The starting design was a 64-residue minibinder directed at copper resistance protein B from Acinetobacter.

Target sequence: MQQCLISDFWDAQIGARYRSEKVELNDHRKDTEENVDAVIGLHGMAPYFFETDAYLYAGEDNYAGFSLETERDFLITQKLIIQPYLELDAIFSDDSKYAKKTGLSSATAGFETRYEISKKIMPYIDIAYEYSKGNDETSWQIESNSEKGWLYGAGVRFRF

Starting design: PPPPPPPPRRRLTIDIKIRFRDDDDDDVDVIVRIRRGGLRIKVVRKAKKDPAAILTSILLLLLL

Here is the predicted structure of the unmutated complex.
């Protein structure tokens, strides 16, 4: 069966996102901000075999956001895969106490390197570079500047 | 007999990641993503840079 060689073959997605973040109040007390967002979007195959996801988010405090993720596997061996990826996040609105600035909120480009121990278990490492636009001024926090930095990580992917 | 239904488009994928920011000495992100077909669930939690705390966060997220 020929998989998605055409750019308009897309699947609808629905889901949820939970975020638990530590925040610092203006009075220097620390708090935990928990957010649940509803997610809808599309998953599909773009030209040249780039697997692409486009999502819309809606949450509490008038939160509305968008994300675009795209990636492609390059097989170095039958079991060793390097996956370049790009993730863009945008915020249309956010009225929370610790709101982030609207517009392009972050952009991340990186490489995941994974090893297929089997078709079901794949440990990996990750290195990426991230731009973050920063936080908005609210009654509870001061405005922050944009930041750029390196991200690195490790994980395991299970597939059944 | 009727033909069998087509196979599911997507298999279940569970992804567990620990992510560090280069200039953050205190915390890491613990990320769990679950996908199956048209369903997507993502959980992100900060944990202290300590192996026991990281493992505890992963286990707690998997129990959800």
């Amino acid at each position: 069966m020929q998989q998605c060689l055409i750019s308009d073959f897309w699947d609808a997605q629905i889901g949820a996102r939970y975020r638990s973040e530590k925040v610092e109040l203006n009075d220097h007390r620390k708090d935990t901000e928990e957010n649940v967002d509803a997610v809808i979007g599309l998953h599909g195959m773009a030209p040249y075999f780039f697997e692409t996801d486009a999502y819309l988010y809606a949450g509490e405090d008038n939160y509305a956001g968008f994300s675009l993720e795209t990636e492609r596997d390059f097989l170095i061996t039958q079991k060793l895969i390097i996956q370049p990826y790009l993730e863009l996040d945008a915020i249309f609105s956010d009225d929370s106490k610790y709101a982030k600035k609207t517009g392009l909120s972050s952009a991340t480009a990186g490489f995941e390197t994974r090893y297929e121990i089997s078709k079901k278990i794949m440990p990996y490492i990750d290195i990426a570079y991230e731009y973050s636009k920063g936080n908005d001024e609210t009654s509870w926090q001061i405005e922050s500047n944009s930041e750029k930095g390196w991200l690195y990580g490790a994980g395991v992917r299970f597939r059944f | 007999p009727p033909p069998p239904p087509p196979p599911p488009r997507r298999r279940l994928t569970i992804d567990i990641k620990i992510r560090f920011r280069d200039d953050d000495d205190d915390d890491v992100d613990v990320i769990v993503r679950i996908r199956r077909g048209g369903l997507r669930i993502k959980v992100v939690r900060k944990a202290k840079k300590d192996p026991a705390a990281i493992l505890t966060s992963i286990l707690l997220l998997l129990l959800l």

Computation, not experiment, supplied every structure and every statement about binding that follows. The binder lay between two target strand edges, joining them through backbone hydrogen bonds. Its first strand and adjoining loop (residues 12–22) paired with target W150–F160, while its third strand and the loop before it (38–44) paired with target I14–S20. Among the side chains, binder D15 formed a salt bridge with target R157, K17 and R19 with target D126, and R21 with target E130. Below, residues belong to the binder unless marked as the target's. The starting design served as the first lead.

## Mutant 1

R9Y+R11Q+L39T+K42Y was predicted to bind worse than the starting design. Y9 gave up the salt bridge to target D11, and R35 lost its hydrogen bond to target Q13. These losses may have outweighed the gains: Q11 removed a positive charge beside target R159, Y42 rested against target R17, and R33 reached target E87.

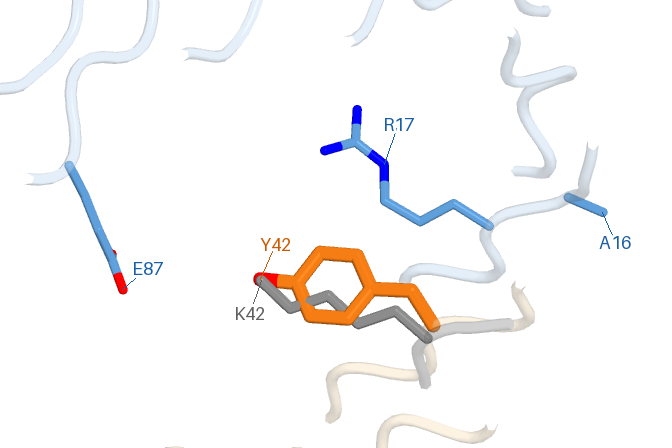
K42Y near target A16, R17 and E87, with the old side chain in gray, the new one in orange and target residues in blue. Dashes in these pictures mark polar contacts in a single prediction; the text counts only contacts that most of the models share.

## Mutant 2

With R10G+K17E+R21D+R35V, predicted affinity fell sharply, and the binder could not be placed reliably. K17, R21 and R35 had formed salt bridges with target D126, E130 and D53, respectively. Removing all three, and putting acids at two of the positions, probably turned attraction into repulsion.

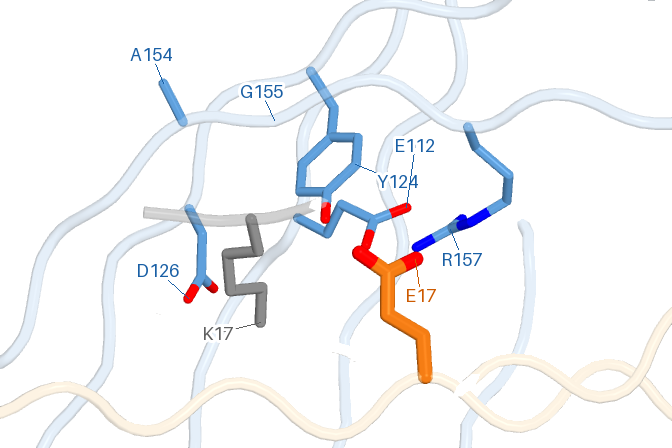
K17E laid onto the earlier pose, near target Y124, D126 and R157.

## Mutant 3

T13V+R19Q+D22E+A47V was predicted to bind better and became the current lead. V13 lay against target R159 as well as R157, and E22 added a hydrogen bond to the backbone of target W150. Q19 kept contact with target L151 but surrendered the arginine's bonds to target Y85 and D126, which thus appeared dispensable. V47 made no lasting contact. Elsewhere, R40 took over target Q13 and H43 from R35, and K46 extended the strand pairing at target S20. No single mutation could be credited.

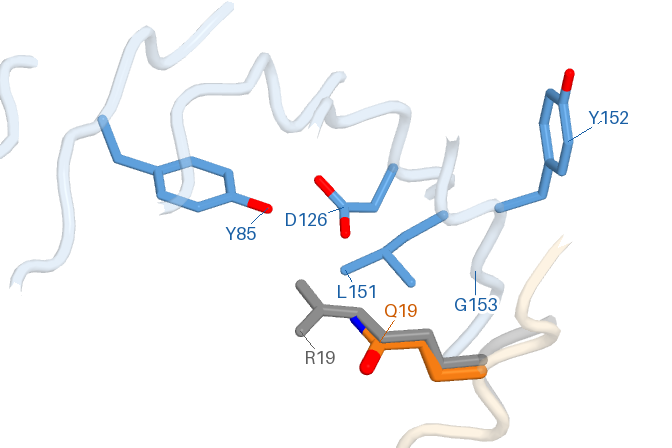
R19Q near target Y85, D126 and L151.

## Mutant 4

I18L+E22A+L39A+K46Q left predicted affinity about level with the current lead. L18, A22 and Q46 retained their backbone pairing with target A154, W150 and S20. A22 lost the extra hydrogen bond to target W150, while Q46 gained one to the backbone of target K22. The main chain seemed to do most of the work at these positions.

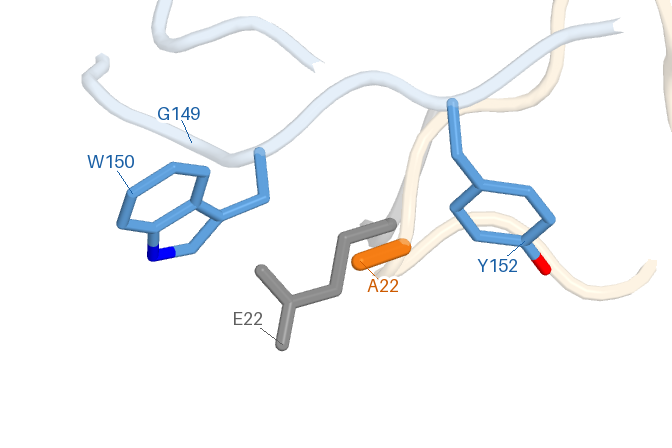
E22A near target G149, W150 and Y152.

## Mutant 5

R11K+L12P+I18T+R45I was far inferior by the score, with no dependable binding arrangement. L12 had paired with target F160 and nestled against its ring. Proline lacks the amide hydrogen used in strand pairing, making L12P a plausible cause. T18 also introduced a polar group into the strand opposite target A154.

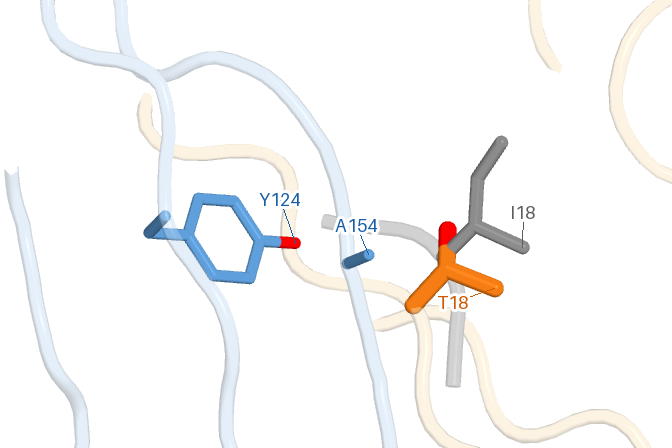
I18T near target Y124 and A154.

## Mutant 6

The modelled interaction was essentially unchanged by P3L+Q19M+G38F+V44L. M19 spread across target D126, L151 and Y152, while F38 and L44 added side-chain contact with target I14 and R19, respectively. K42 gained a salt bridge to target E87, and E22 lost its extra bond to target W150. The larger hydrophobic groups fitted but brought no net benefit.

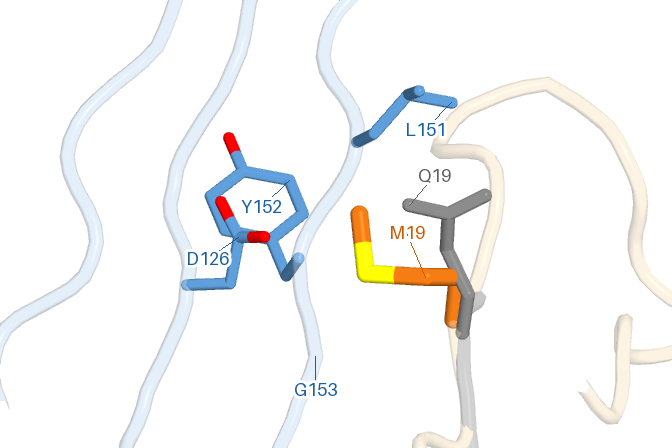
Q19M near target D126, L151 and Y152.

## Mutant 7

E22H+K42R+R45E was predicted to bind about as well as the current lead, although the pose shifted. R42 paired with target Y18 and S20 instead of A16 and Y18, and G38 and R40 moved along similarly. H22 stayed paired with target W150. The third strand could apparently slip by two residues at little cost.

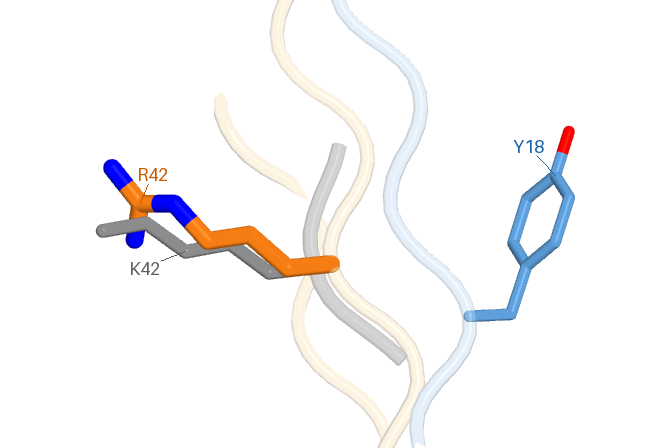
K42R near target Y18, with the old binder laid onto the new pose.

## Mutant 8

Predicted affinity held steady with P1L+D27N+K42R. This time R42 kept the original pairing and formed salt bridges with target E69 and E87. N27 lost the salt bridge to target K22, and R40 exchanged hydrogen bonds to target Q13 and H43 for a salt bridge to target E69. Gains and losses may have cancelled.

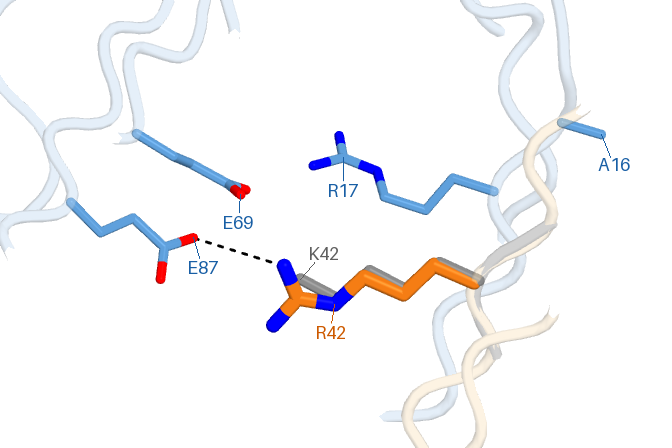
K42R near target R17, E69 and E87.

## Mutant 9

The modelled interaction got weaker with R11W+K17W+D27M, and the binder shifted. W11 preserved contact with target R159 and F160. W17 still touched target Y124 but could not replace the salt bridge to target D126, and M27 lost the one to target K22. Since mutant 8 had tolerated losing the latter, K17W was the likelier source of harm.

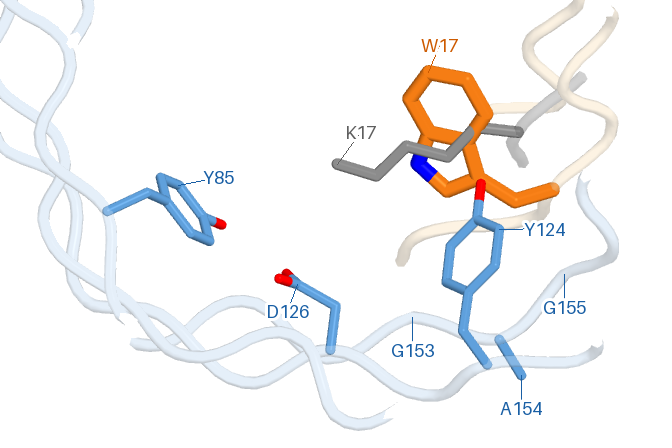
K17W near target Y85, Y124 and D126.

## Mutant 10

E22Q+I41F+V43H was predicted to diminish binding. In a displaced pose, Q22 only grazed target W150 and no longer paired with it. F41 took over contact with target Y18, while H43 hydrogen-bonded to target S20. Alanine and histidine had preserved the pairing at position 22, so its loss may have reflected the displacement more than the missing charge.

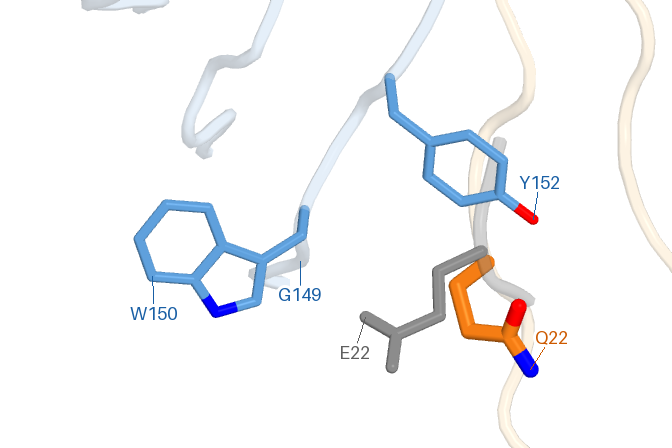
E22Q near target G149, W150 and Y152.

## Mutant 11

K17R+G38D+V44F was inferior by the score and bound in a different arrangement altogether. R17 paired with target Y18 and S20, formerly partners of the third strand, while D38 and F44 met target R157 and L151 on the opposite edge. This result therefore said little about arginine's suitability in the original site.

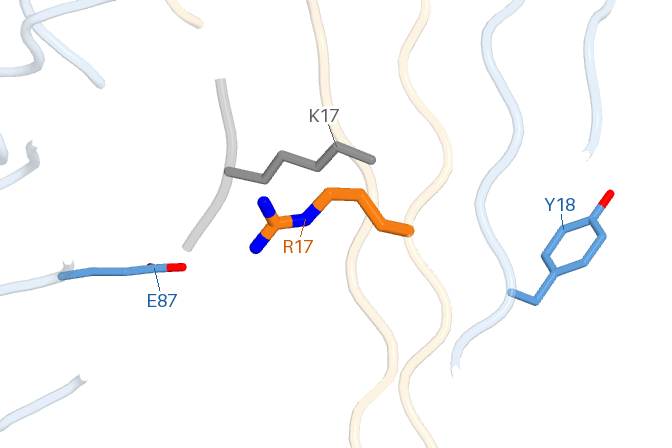
K17R near target Y18 and E87, with the old binder laid onto the new pose.

## Mutant 12

P1F+R40L+V43Y made no appreciable difference to predicted binding. L40 kept the backbone bonds to target I14 and A16 and leaned on target Y55, but shed the arginine's polar network. R35 returned to target H43 and D53, possibly compensating. Y43 contacted target Y18, as valine had.

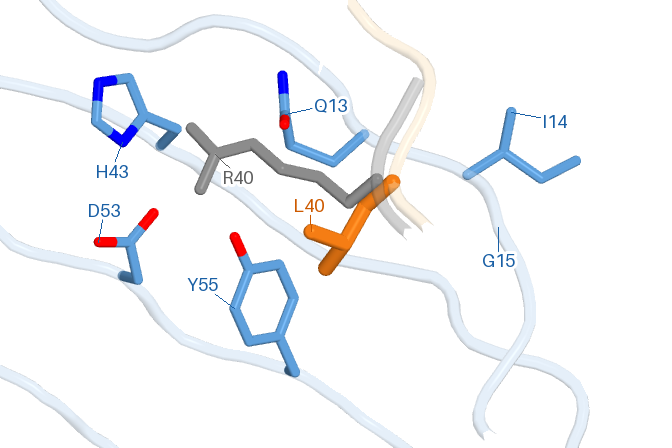
R40L near target Q13, H43, D53 and Y55.

## Mutant 13

Predicted affinity rose with P1G+P6K+D23N, which became the current lead. D23 had placed a negative charge near target E147, whereas neutral N23 hydrogen-bonded to the backbone of target K148. R40 lost its bond to target H43. Positions 1 and 6 had no persistent target contacts before or after, so D23N was the most plausible contributor, though it was not tested alone.

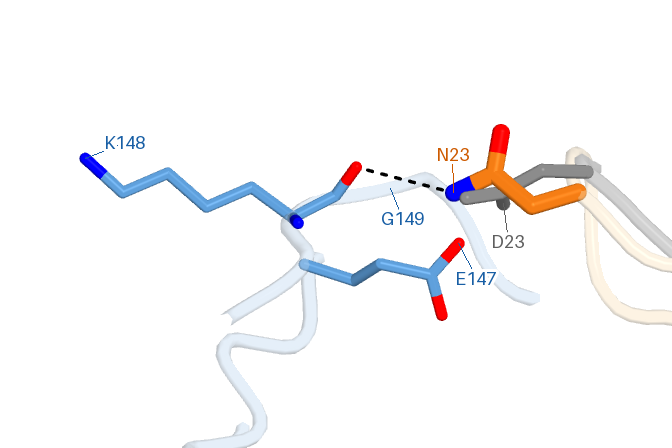
D23N near target E147, K148 and G149.

## Mutant 14

I18V+F20L+K42V matched the new lead by the score. All three residues kept their backbone bonds, to target A154, Y152 and A16/Y18 respectively, and V42 still touched target R17. Smaller, strand-compatible side chains appeared sufficient here.

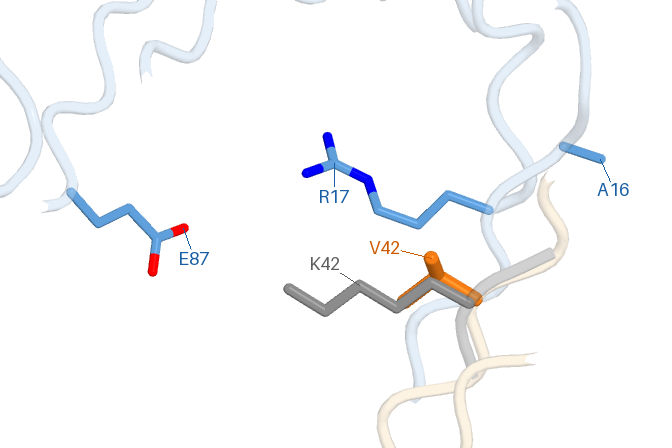
K42V near target A16, R17 and E87.

## Mutant 15

I14D+I18V+R40H was predicted to bind much worse, and its placement became uncertain. V18 had been tolerated in mutant 14, which pointed to the other two mutations. D14 put a charge where isoleucine had paired with target F158 and contacted target F160, an unfavorable setting for an acid. H40 probably could not reproduce the arginine's reach to target Q13, D53 and Y55.

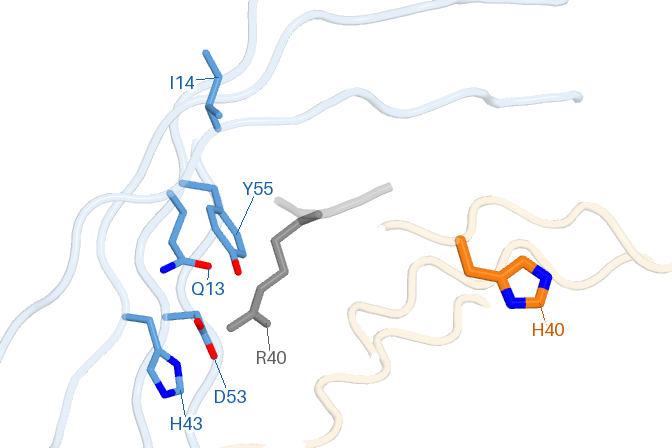
R40H laid onto the earlier pose, near target Q13, D53 and Y55.

## Mutant 16

The modelled interaction became much weaker with L12I+I18M+F20L+N23D. The first-strand mutations preserved backbone pairing, but I12 lost side-chain contact with target F160, and D23 lost the bond to target K148. As the pose shifted, G38 and R40 also unpaired from target I14. Loosening at both ends of the first strand may have contributed, although these contacts did not fully explain the size of the drop.

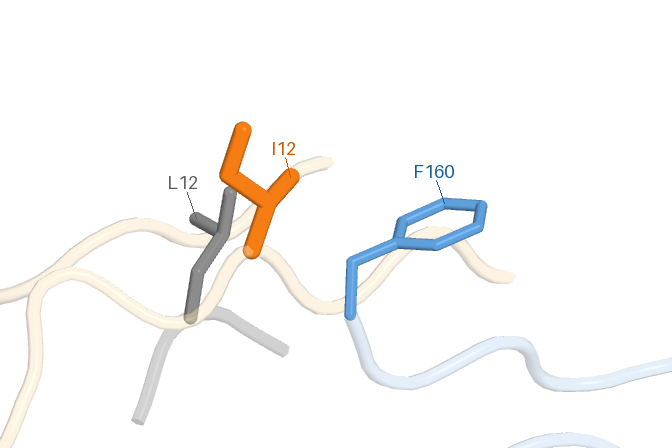
L12I beside target F160.

## Mutant 17

D15R+R21I+E22R+R45N was predicted to diminish binding greatly, leaving no trustworthy pose. D15 had hydrogen-bonded to target Y124 and formed a salt bridge with target R157, where an arginine would be expected to meet repulsion. I21 also removed the charge that had engaged target E130. The effects of R22 and N45 could not be separated from these.

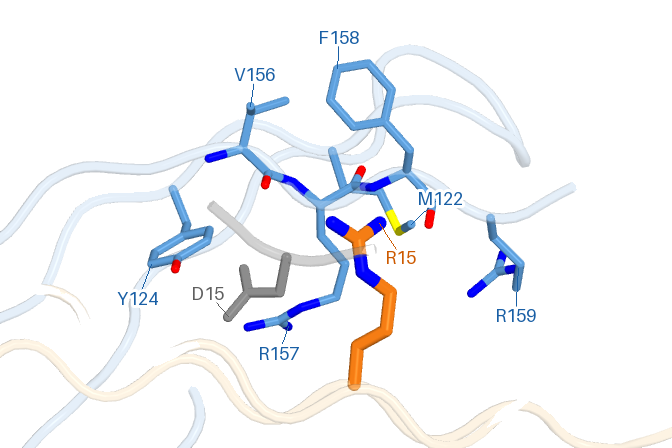
D15R laid onto the earlier pose, near target Y124, R157 and R159.

## Mutant 18

For K17E+F20Y+K42P, predicted affinity fell steeply and the binder moved. E17 hydrogen-bonded to target Y124 but faced the like charge of target D126. P42 lost its pairing with target A16 and Y18, consistent with proline interrupting a strand. Y20 remained paired with target Y152 and added side-chain contact there.

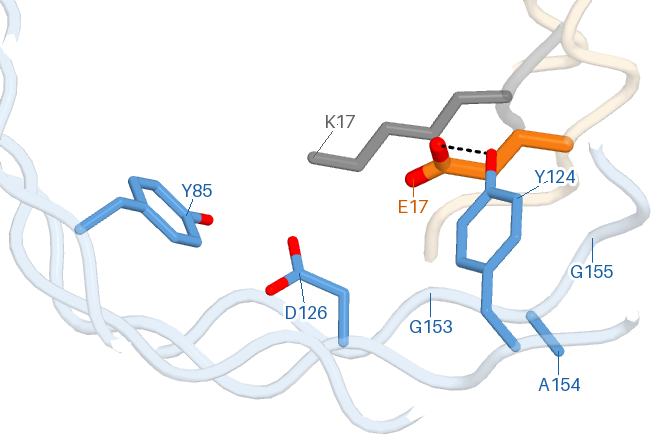
K17E near target Y85, Y124 and D126.

## Mutant 19

K17E+F20I+R40V+K42V was also far inferior by the score. E17 again sat beside target D126. In the shifted pose, I20 stayed paired with target Y152, but V40 and V42 lost steady contact and N23 released target K148. V42 had been tolerated earlier, so the charge reversal and the loss of R40 were stronger suspects.

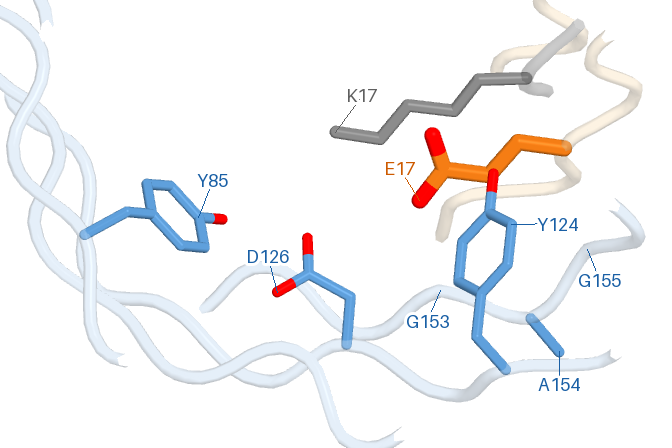
K17E near target Y124, D126 and G155.

## The final design

Mutant 13 was the best design overall, with a confidently modelled interface and better predicted binding than the start. It carried T13V+R19Q+D22E+A47V from mutant 3, together with P1G+P6K+D23N.

Final design: GPPPPKPPRRRLVIDIKIQFRENDDDDVDVIVRIRRGGLRIKVVRKVKKDPAAILTSILLLLLL

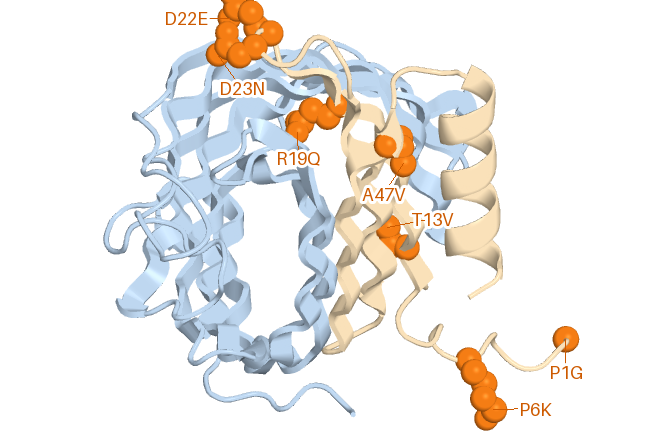
The final complex, with the target in pale blue, the binder in pale orange and side chains that differ from the start as orange spheres.

The predictions favored a binder that paired with both target edges, using positions 12–22 along target W150–F160 and positions 38–46 along target I14–S20. Along the first strand, they favored hydrophobic L12 and I14 beside target F160, an acid at 15 for target R157 and Y124, lysine at 17 for target D126, and arginine at 21 for target E130. Every mutant that replaced K17 was predicted to bind worse. Position 23 appeared to prefer a neutral hydrogen-bonding residue near target E147 and K148, and an arginine at 40 or 35 seemed useful for the polar patch around target D53.

Positions 18, 19, 20, 22 and 42 accepted several side chains when backbone pairing survived, and added hydrophobic bulk brought no predicted gain. The predictions argued against proline in the paired strands, an acid at 14, 17, 21 or 23, and a positive charge at 15. Because all mutations were made in groups, these position-by-position preferences remained inferences.